Designing a minibinder against a DUF1844 domain-containing protein

The target is a DUF1844 domain-containing protein from Methylacidiphilum, and the sequence used may be just one domain of it. The binding site spans a mostly helical surface and an adjoining loop.

Target sequence: MSGSGYTPEEITRNFLGLVMMKYHEVLFLLGILKAPGHELASPKLQEAAEMIDQLEALKVKTQGNLSFEENKTLEHILTELRLSYLKVAKDSESPKEKQSQVEQKLEKPFETDPEKRKFFKSYG

Starting binder, 81 residues: SEYMKIVAKLIVKRSYFIYKKKGKSKEEALRRIKKLKLGFSSDEIKEIVKDFEDNYDEYKKIFENHPSTKMNEPYLNIIDN

Co-folded model of the target and the binder:
Amino acid sequence: MSGSGYTPEEITRNFLGLVMMKYHEVLFLLGILKAPGHELASPKLQEAAEMIDQLEALKVKTQGNLSFEENKTLEHILTELRLSYLKVAKDSESPKEKQSQVEQKLEKPFETDPEKRKFFKSYG
Amino acid sequence: SEYMKIVAKLIVKRSYFIYKKKGKSKEEALRRIKKLKLGFSSDEIKEIVKDFEDNYDEYKKIFENHPSTKMNEPYLNIIDN
């Protein structure tokens, strides 16, 4: 960089660009934001959680150094992403369409079956 | 990493969708999208926007009803100032 370096506006643009990239990546990994021709077979919950953690780290590490608008945007994004993550995680464990049908047929009482607890090798 | 480029293209398309809803010309929208510095040349941005236009109905459904569109609009306002 032989010039003046970065203006405050360029820094804000780059910071918010990074935040918005992660925001959209999380939405894509959760299956909330669809990309024609690139749809995921299922949500990538672990990767989404890791990126939310990265945004949290950004918020913590930039504490006291953000403009009102930057901080407001980051707070709003994190609130939305946490809620979206929880909703998608719940739907993946108990989707009304699939899990309740499967669980009705196979295992809700079976998981609490005392005979299964007598010998639970995967826990011991 | 391949999905990072996929998402960057979605940001281009969503930003274009928002700028057109705000009444910006195509040329003005393209100029503003270049300022987002998503790693695309001007020619690449034109190609991405052409793909959006060629598949407008599908992308409109994705973006118009998506709650994140509200978040992208304030971000673009900051960039434009």

The binder begins with its first helix against target Met21, His24 and Phe28, and its third beside target Pro36. Its fourth helix meets target Leu16, Met20 and Tyr23. Each round edits the running best, initially this starting binder, and is compared with it. All structures and binding effects described here are computed predictions, with no measurements behind them.

Round 1. What do A8W, K37Q, Y59W and I79E do together? They bring a large predicted loss. Binder Trp8 keeps alanine's contact with target Met21 and adds a hydrogen bond to target Glu25, but neighbouring Val7 loses that methionine. In the fourth helix, Glu79 gives up isoleucine's packing on target Arg13, and Ile78 leaves target Leu16. The new bond apparently cannot offset these losses.

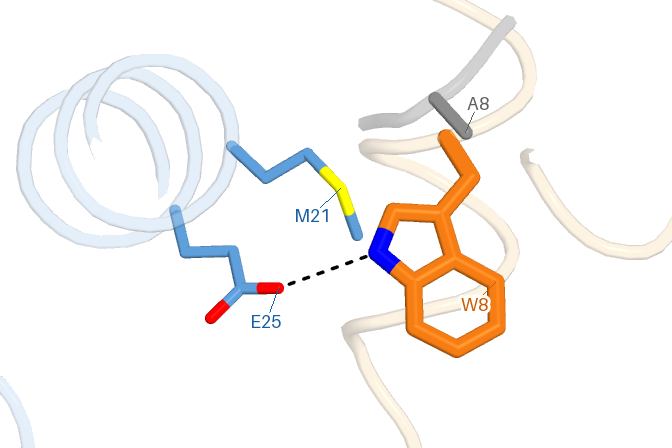
A8W beside target Met21 and Glu25, with the old side chain gray, the new one orange and target residues blue. These views use one predicted model apiece and draw its polar contacts as dashes; a bond that most other predictions lack is treated as absent in the text.

Round 2. How does the binder fare with I11Y, Y59Q and H66N? It underperforms in silico. The larger Tyr11 trades target Met21 for Met20, while polar Gln59 loses tyrosine's contact with target Pro36. In the binder's loop, Asn66 keeps only one of histidine's two hydrogen bonds to the target backbone. Reduced packing on the target's loop may contribute.

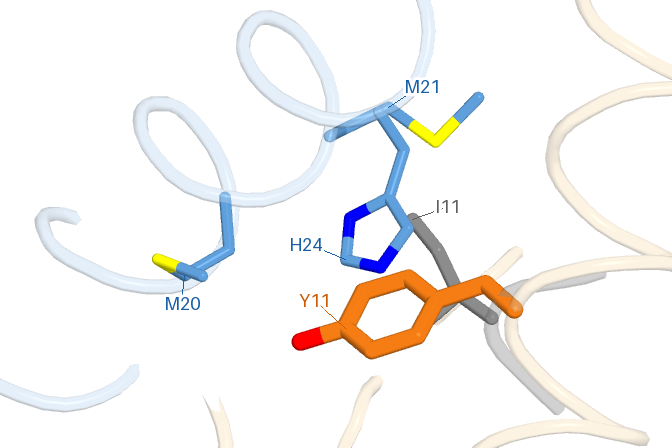
I11Y with target Met20, Met21 and His24.

Round 3. What follows from M4F and Y75F? Predicted binding is essentially unchanged. Binder Phe4 rests on target Met21, which methionine only grazed. Without its hydroxyl, the binder's ring at 75 leaves target Gly17 and reaches Val19, Thr73 and Ile77. The extra contacts earn no clear advantage, so the starting binder stays.

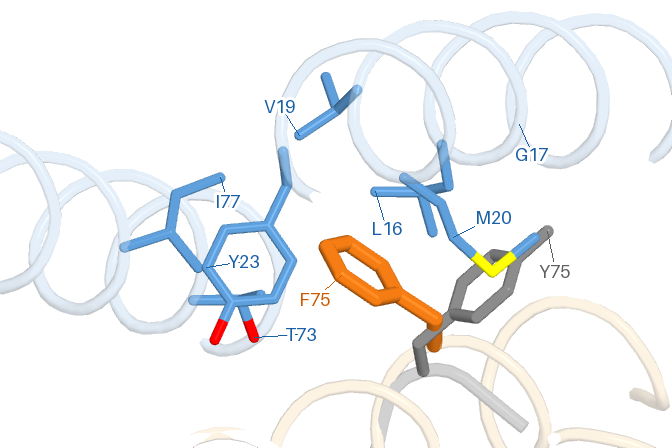
Y75F among target Leu16, Gly17, Val19, Met20, Tyr23, Thr73 and Ile77.

Round 4. What is the effect of M4Y with E53L? The predicted effect is positive, and both edits carry forward. Binder Tyr4 lays its ring against target Met21, a good chemical match for a flexible, sulfur-containing side chain. Position 53, in the third helix, has no lasting target contact before or after. Since Phe4 also reached the methionine in a neutral round, this contact may not be the whole explanation.

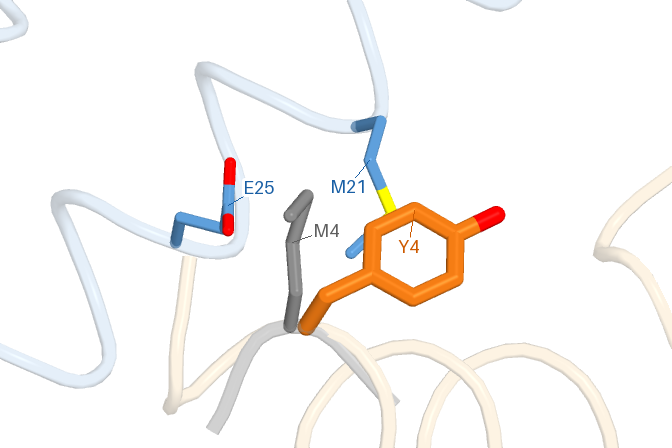
M4Y near target Met21 and Glu25.

Round 5. Where do Y3V and E58F leave the design? They are predicted to weaken binding. Binder Tyr3 spanned target Phe28, Leu29 and Glu47, hydrogen bonding to the last, whereas short Val3 reaches only Glu25 and Phe28. Binder Phe58 stays on target Pro36 and removes a negative charge near target Glu39. That relief seems too small to pay for the lost reach.

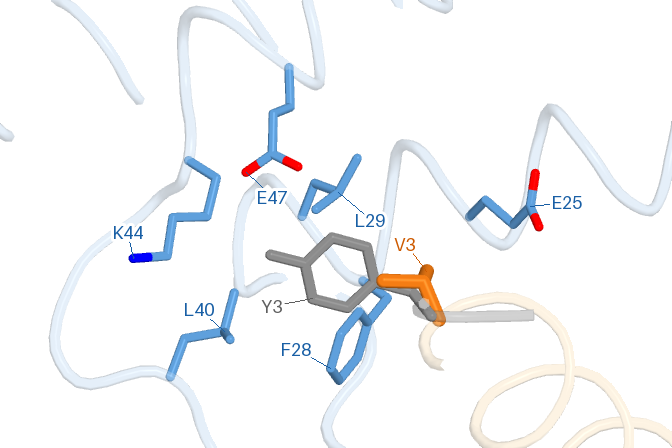
Y3V with target Glu25, Phe28, Leu29, Leu40, Lys44 and Glu47.

Round 6. What happens with Y59N, P67Y and N72T? The result is a predicted loss. Binder Tyr67 and Thr72 replace residues that scarcely met the target, gaining contact with its Leu33 and a hydrogen bond to its His24, respectively. However, binder Arg14 loses its own bond to that histidine, and both Asn59 and Glu58 lose target Pro36. Uncovering the proline is a plausible cost.

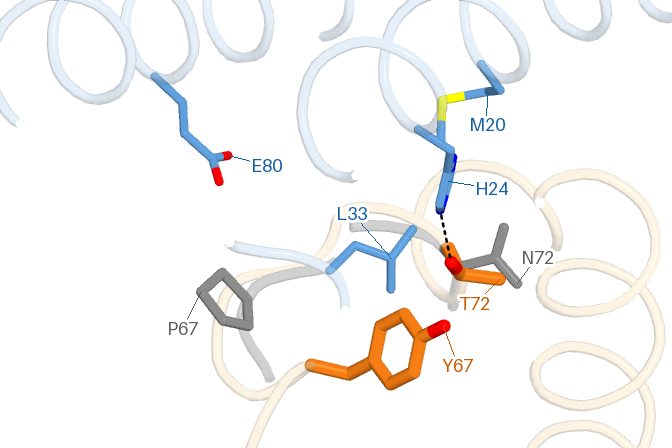
N72T and P67Y with target Met20, His24, Leu33 and Glu80.

Round 7. How do H66N and M71P compare with the running best? The pair underperforms in silico. Binder Asn66 merely brushes target Ile32 and Leu33, where histidine packed. Binder Pro71 keeps target Met20, Tyr23 and Ile77 but misses His76. Proline is shorter than methionine and constrains the backbone, so it may fill this space less well.

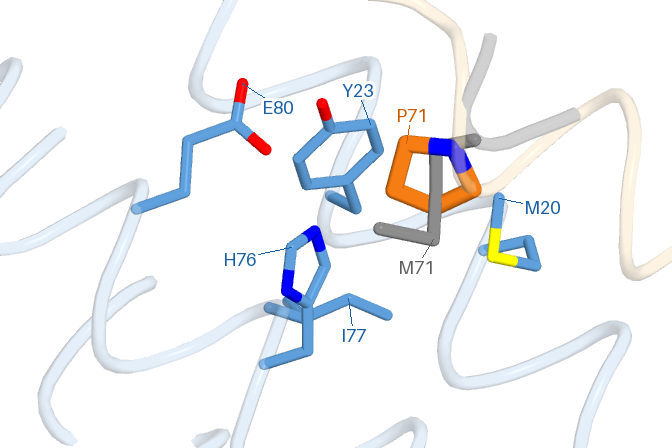
M71P among target Met20, Tyr23, His76, Ile77 and Glu80.

Round 8. What comes of I6L, N72I and I78F? The predicted effect is neutral, and none is kept. Binder Leu6 adds contact with target Ala35, Ile72 settles on target His24, and Phe78 extends from target Leu16 to Thr12 and Arg13. Binder Arg14 meanwhile loses target His24, so gains and losses may cancel.

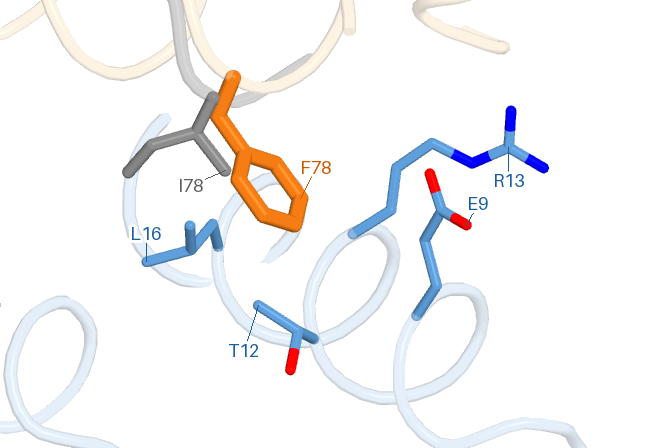
I78F with target Glu9, Thr12, Arg13 and Leu16.

Round 9. What do V7N, R14Y, E58V and Y59L change? They are predicted to weaken binding sharply. Binder Val7 sat among target Met21, His24, Glu25 and Phe28. Asn7 loses the methionine and brings an amide into a spot that probably prefers hydrocarbon. Binder Tyr14 lacks arginine's hydrogen bond to target His24, and although Leu59 retains target Pro36, Val58 and Ile62 do not.

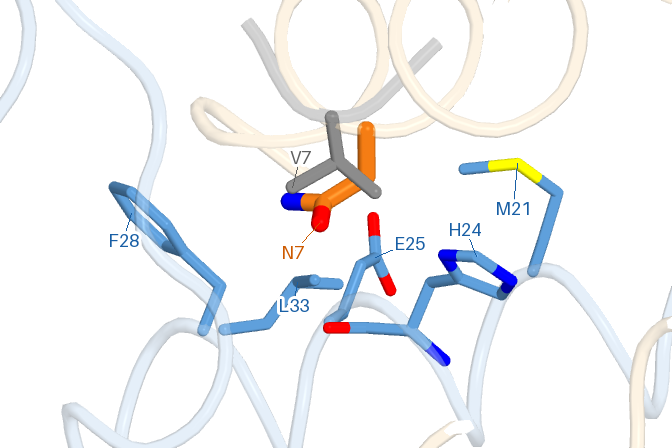
V7N with target Met21, His24, Glu25, Phe28 and Leu33.

Round 10. How does the design respond to A8V, L10M and I78L? The predicted effect is negative. Binder Val8 presses more closely on target Met21, Met10 adds target Pro36 to leucine's partners, and Leu78 stays on target Leu16. Only binder Arg14's packing on target His24 disappears, so the contacts do not readily explain this result.

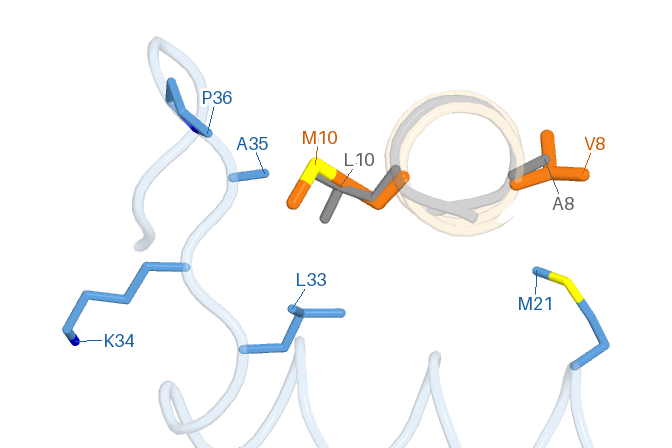
L10M and A8V with target Met21, Leu33, Lys34, Ala35 and Pro36.

Round 11. What results from L10K, I62N and Y75Q? The predicted loss is large, and the binder cannot be placed reliably. Previously, its Leu10 covered target Leu33 and Ala35, its Ile62 covered Lys34 and Pro36, and its Tyr75 covered Leu16, Gly17 and Met20. Charged or polar replacements probably suit these largely nonpolar patches poorly, though no single edit can be blamed.

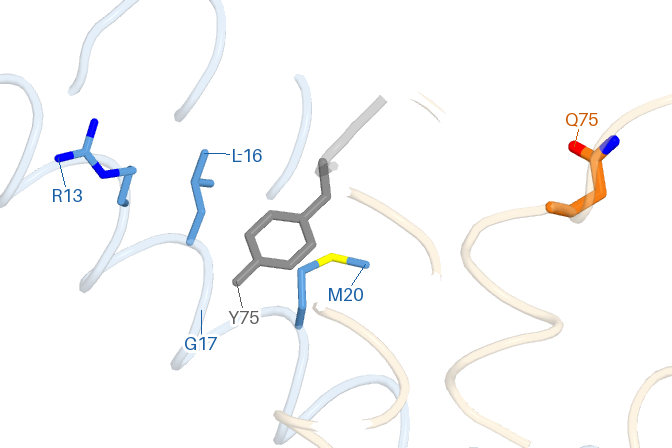
Y75Q, with the variant overlaid on the earlier design's pose, beside target Arg13, Leu16, Gly17 and Met20.

Round 12. What about Y4H, V7P, M71A and I78V? This set is predicted to weaken binding. Binder His4 only skims target Met21, and Pro7, awkward within a helix, loses target Met21 and Phe28. Small Ala71 gives up target Met20 and His76, while Val78 shifts from target Leu16 to Thr12. Packing thins on both binder helices, the likely cause.

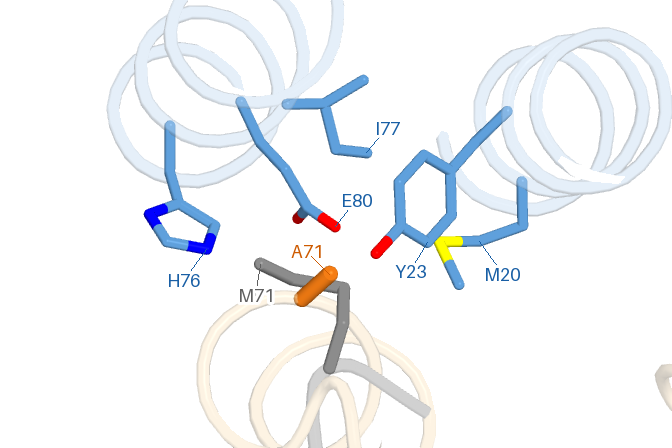
M71A among target Met20, Tyr23, His76, Ile77 and Glu80.

Round 13. How do I6T, V7T and H66W perform? They underperform in silico by a wide margin. Binder Thr6 keeps isoleucine's partners, but Thr7 loses target Phe28. Threonine resembles valine in shape, so its hydroxyl may be the difficulty. Bulky binder Trp66 moves onto target Tyr23, His24 and Leu27, giving up the hydrogen bond to the backbone of target Ile32.

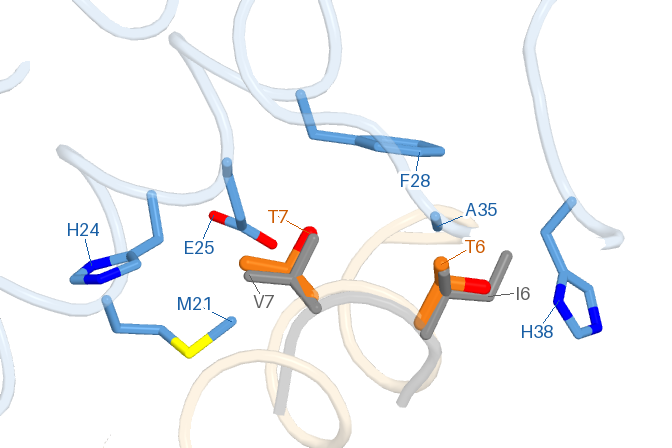
V7T and I6T with target Met21, His24, Glu25, Phe28, Ala35 and His38.

Round 14. What do Y4V, Y59F, I62L and I78A add up to? They yield a predicted loss. Binder Val4 and Phe59 still meet target Met21 and Pro36, respectively. Binder Leu62 swaps target Pro36 for Leu33, and Ala78 is left with little hold on target Leu16. The smaller side chains and altered branching may fit less snugly.

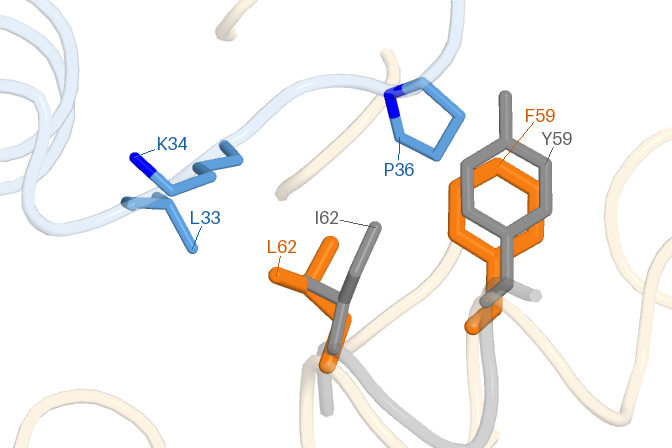
I62L and Y59F with target Leu33, Lys34 and Pro36.

Round 15. What is the outcome of I6Y, V7T, Y59F and M71Y? The predicted effect is strongly negative. Binder Tyr6 gains a hydrogen bond to target His38 and Phe59 keeps target Pro36, but Thr7 loses target Met21 and Phe28. Binder Tyr71 retains only target His76, leaving Met20, Tyr23 and Ile77. A rigid ring may not follow this surface as methionine does.

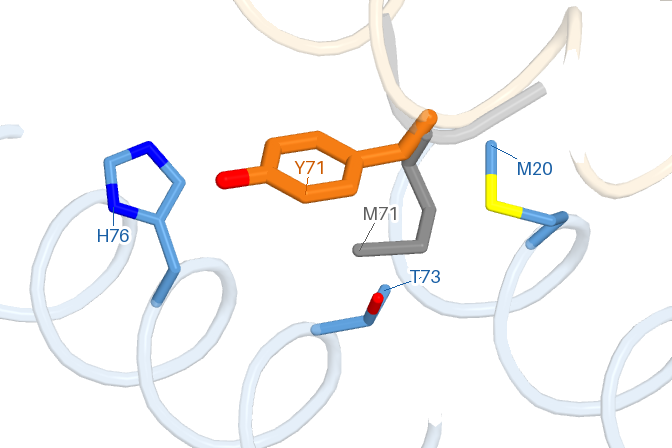
M71Y, with the old binder overlaid on the new pose, beside target Met20, Thr73 and His76.

Round 16. How do H66T, P67E and N72F turn out? They outperform the running best in silico and all carry forward. Binder Phe72 covers target Met20 and His24, which asparagine hardly reached. Binder Thr66 abandons histidine's contacts with the target's loop, and Glu67 puts a negative charge near target Glu80. As both changes look unhelpful, the new ring is the likeliest source of the gain, though it is not tested alone.

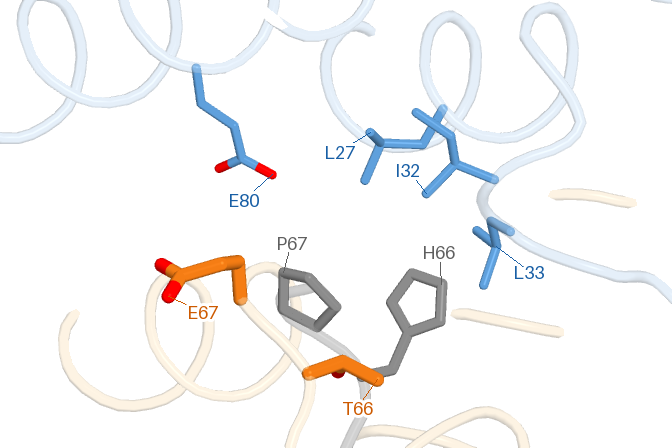
H66T and P67E with target Leu27, Ile32, Leu33 and Glu80.

Round 17. What follows from K26E, Y59F, E67P and P74E? They bring a predicted gain and are kept. Restoring binder Pro67 removes the like charge beside target Glu80. Unlike the original proline, it now nestles against target Leu27, Ile32 and Glu80, while its backbone hydrogen bonds to target Tyr23. Binder Ser68 also bonds to target Glu80, and Phe59 keeps target Pro36. Binder positions 26 and 74 stay off the interface, so the reseated loop seems the best explanation.

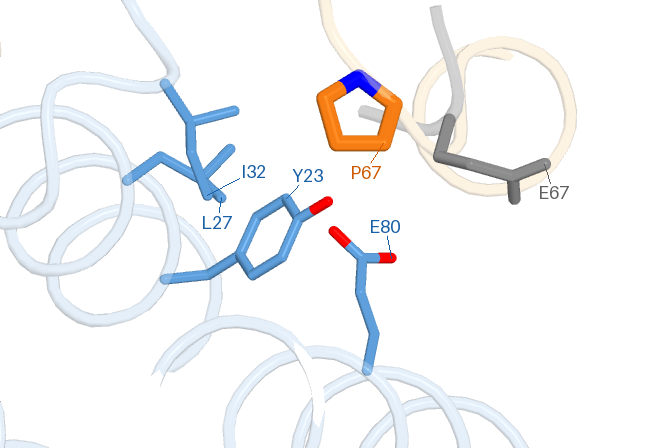
E67P with target Tyr23, Leu27, Ile32 and Glu80.

The best design overall comes from round 17 and carries M4Y, K26E, E53L, Y59F, H66T, N72F and P74E. It is predicted to bind far better than the starting binder, with a confidently modelled interface.

Final binder: SEYYKIVAKLIVKRSYFIYKKKGKSEEEALRRIKKLKLGFSSDEIKEIVKDFLDNYDEFKKIFENTPSTKMFEEYLNIIDN

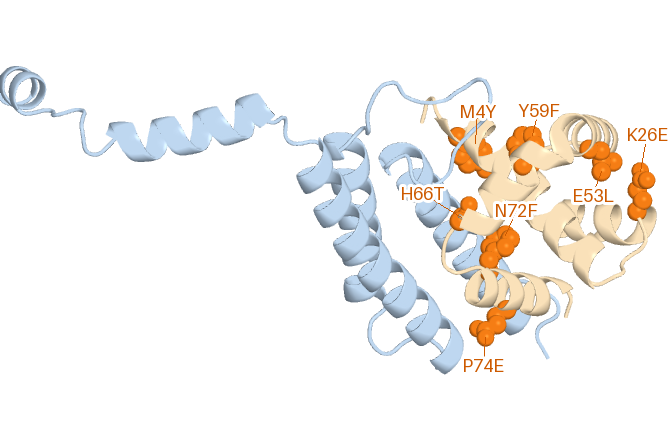
The whole final complex, with the target pale blue, the binder pale orange and side chains that differ from the start as orange spheres.

For this target, the predictions favor broad nonpolar coverage, although grouped edits leave individual contributions uncertain. On the binder's first helix, they favor long aromatic Tyr3 by target Phe28 and Leu29, Tyr4 on target Met21, and compact Val7 between target Met21 and Phe28. Aliphatic Ile6, Leu10 and Ile11 complete that face. Target Pro36 is best covered by a ring at binder position 59 together with Ile62.

On the fourth helix, the predictions favor flexible Met71 against target Tyr23 and Ile77, Phe72 over target Met20 and His24, and an aromatic residue at 75 and a sizeable hydrophobic one at 78 on target Leu16. In the binder's loop, they favor Pro67 and a hydrogen-bonding Ser68 near target Glu80, while His66 is replaceable.

The predictions argue against polar residues or proline at binder position 7, polar replacements at 10, 59, 62 and 75, and shortening or stiffening Met71. An acidic side chain beside target Glu80 also looks better avoided, as does gaining a hydrogen bond at the expense of existing packing.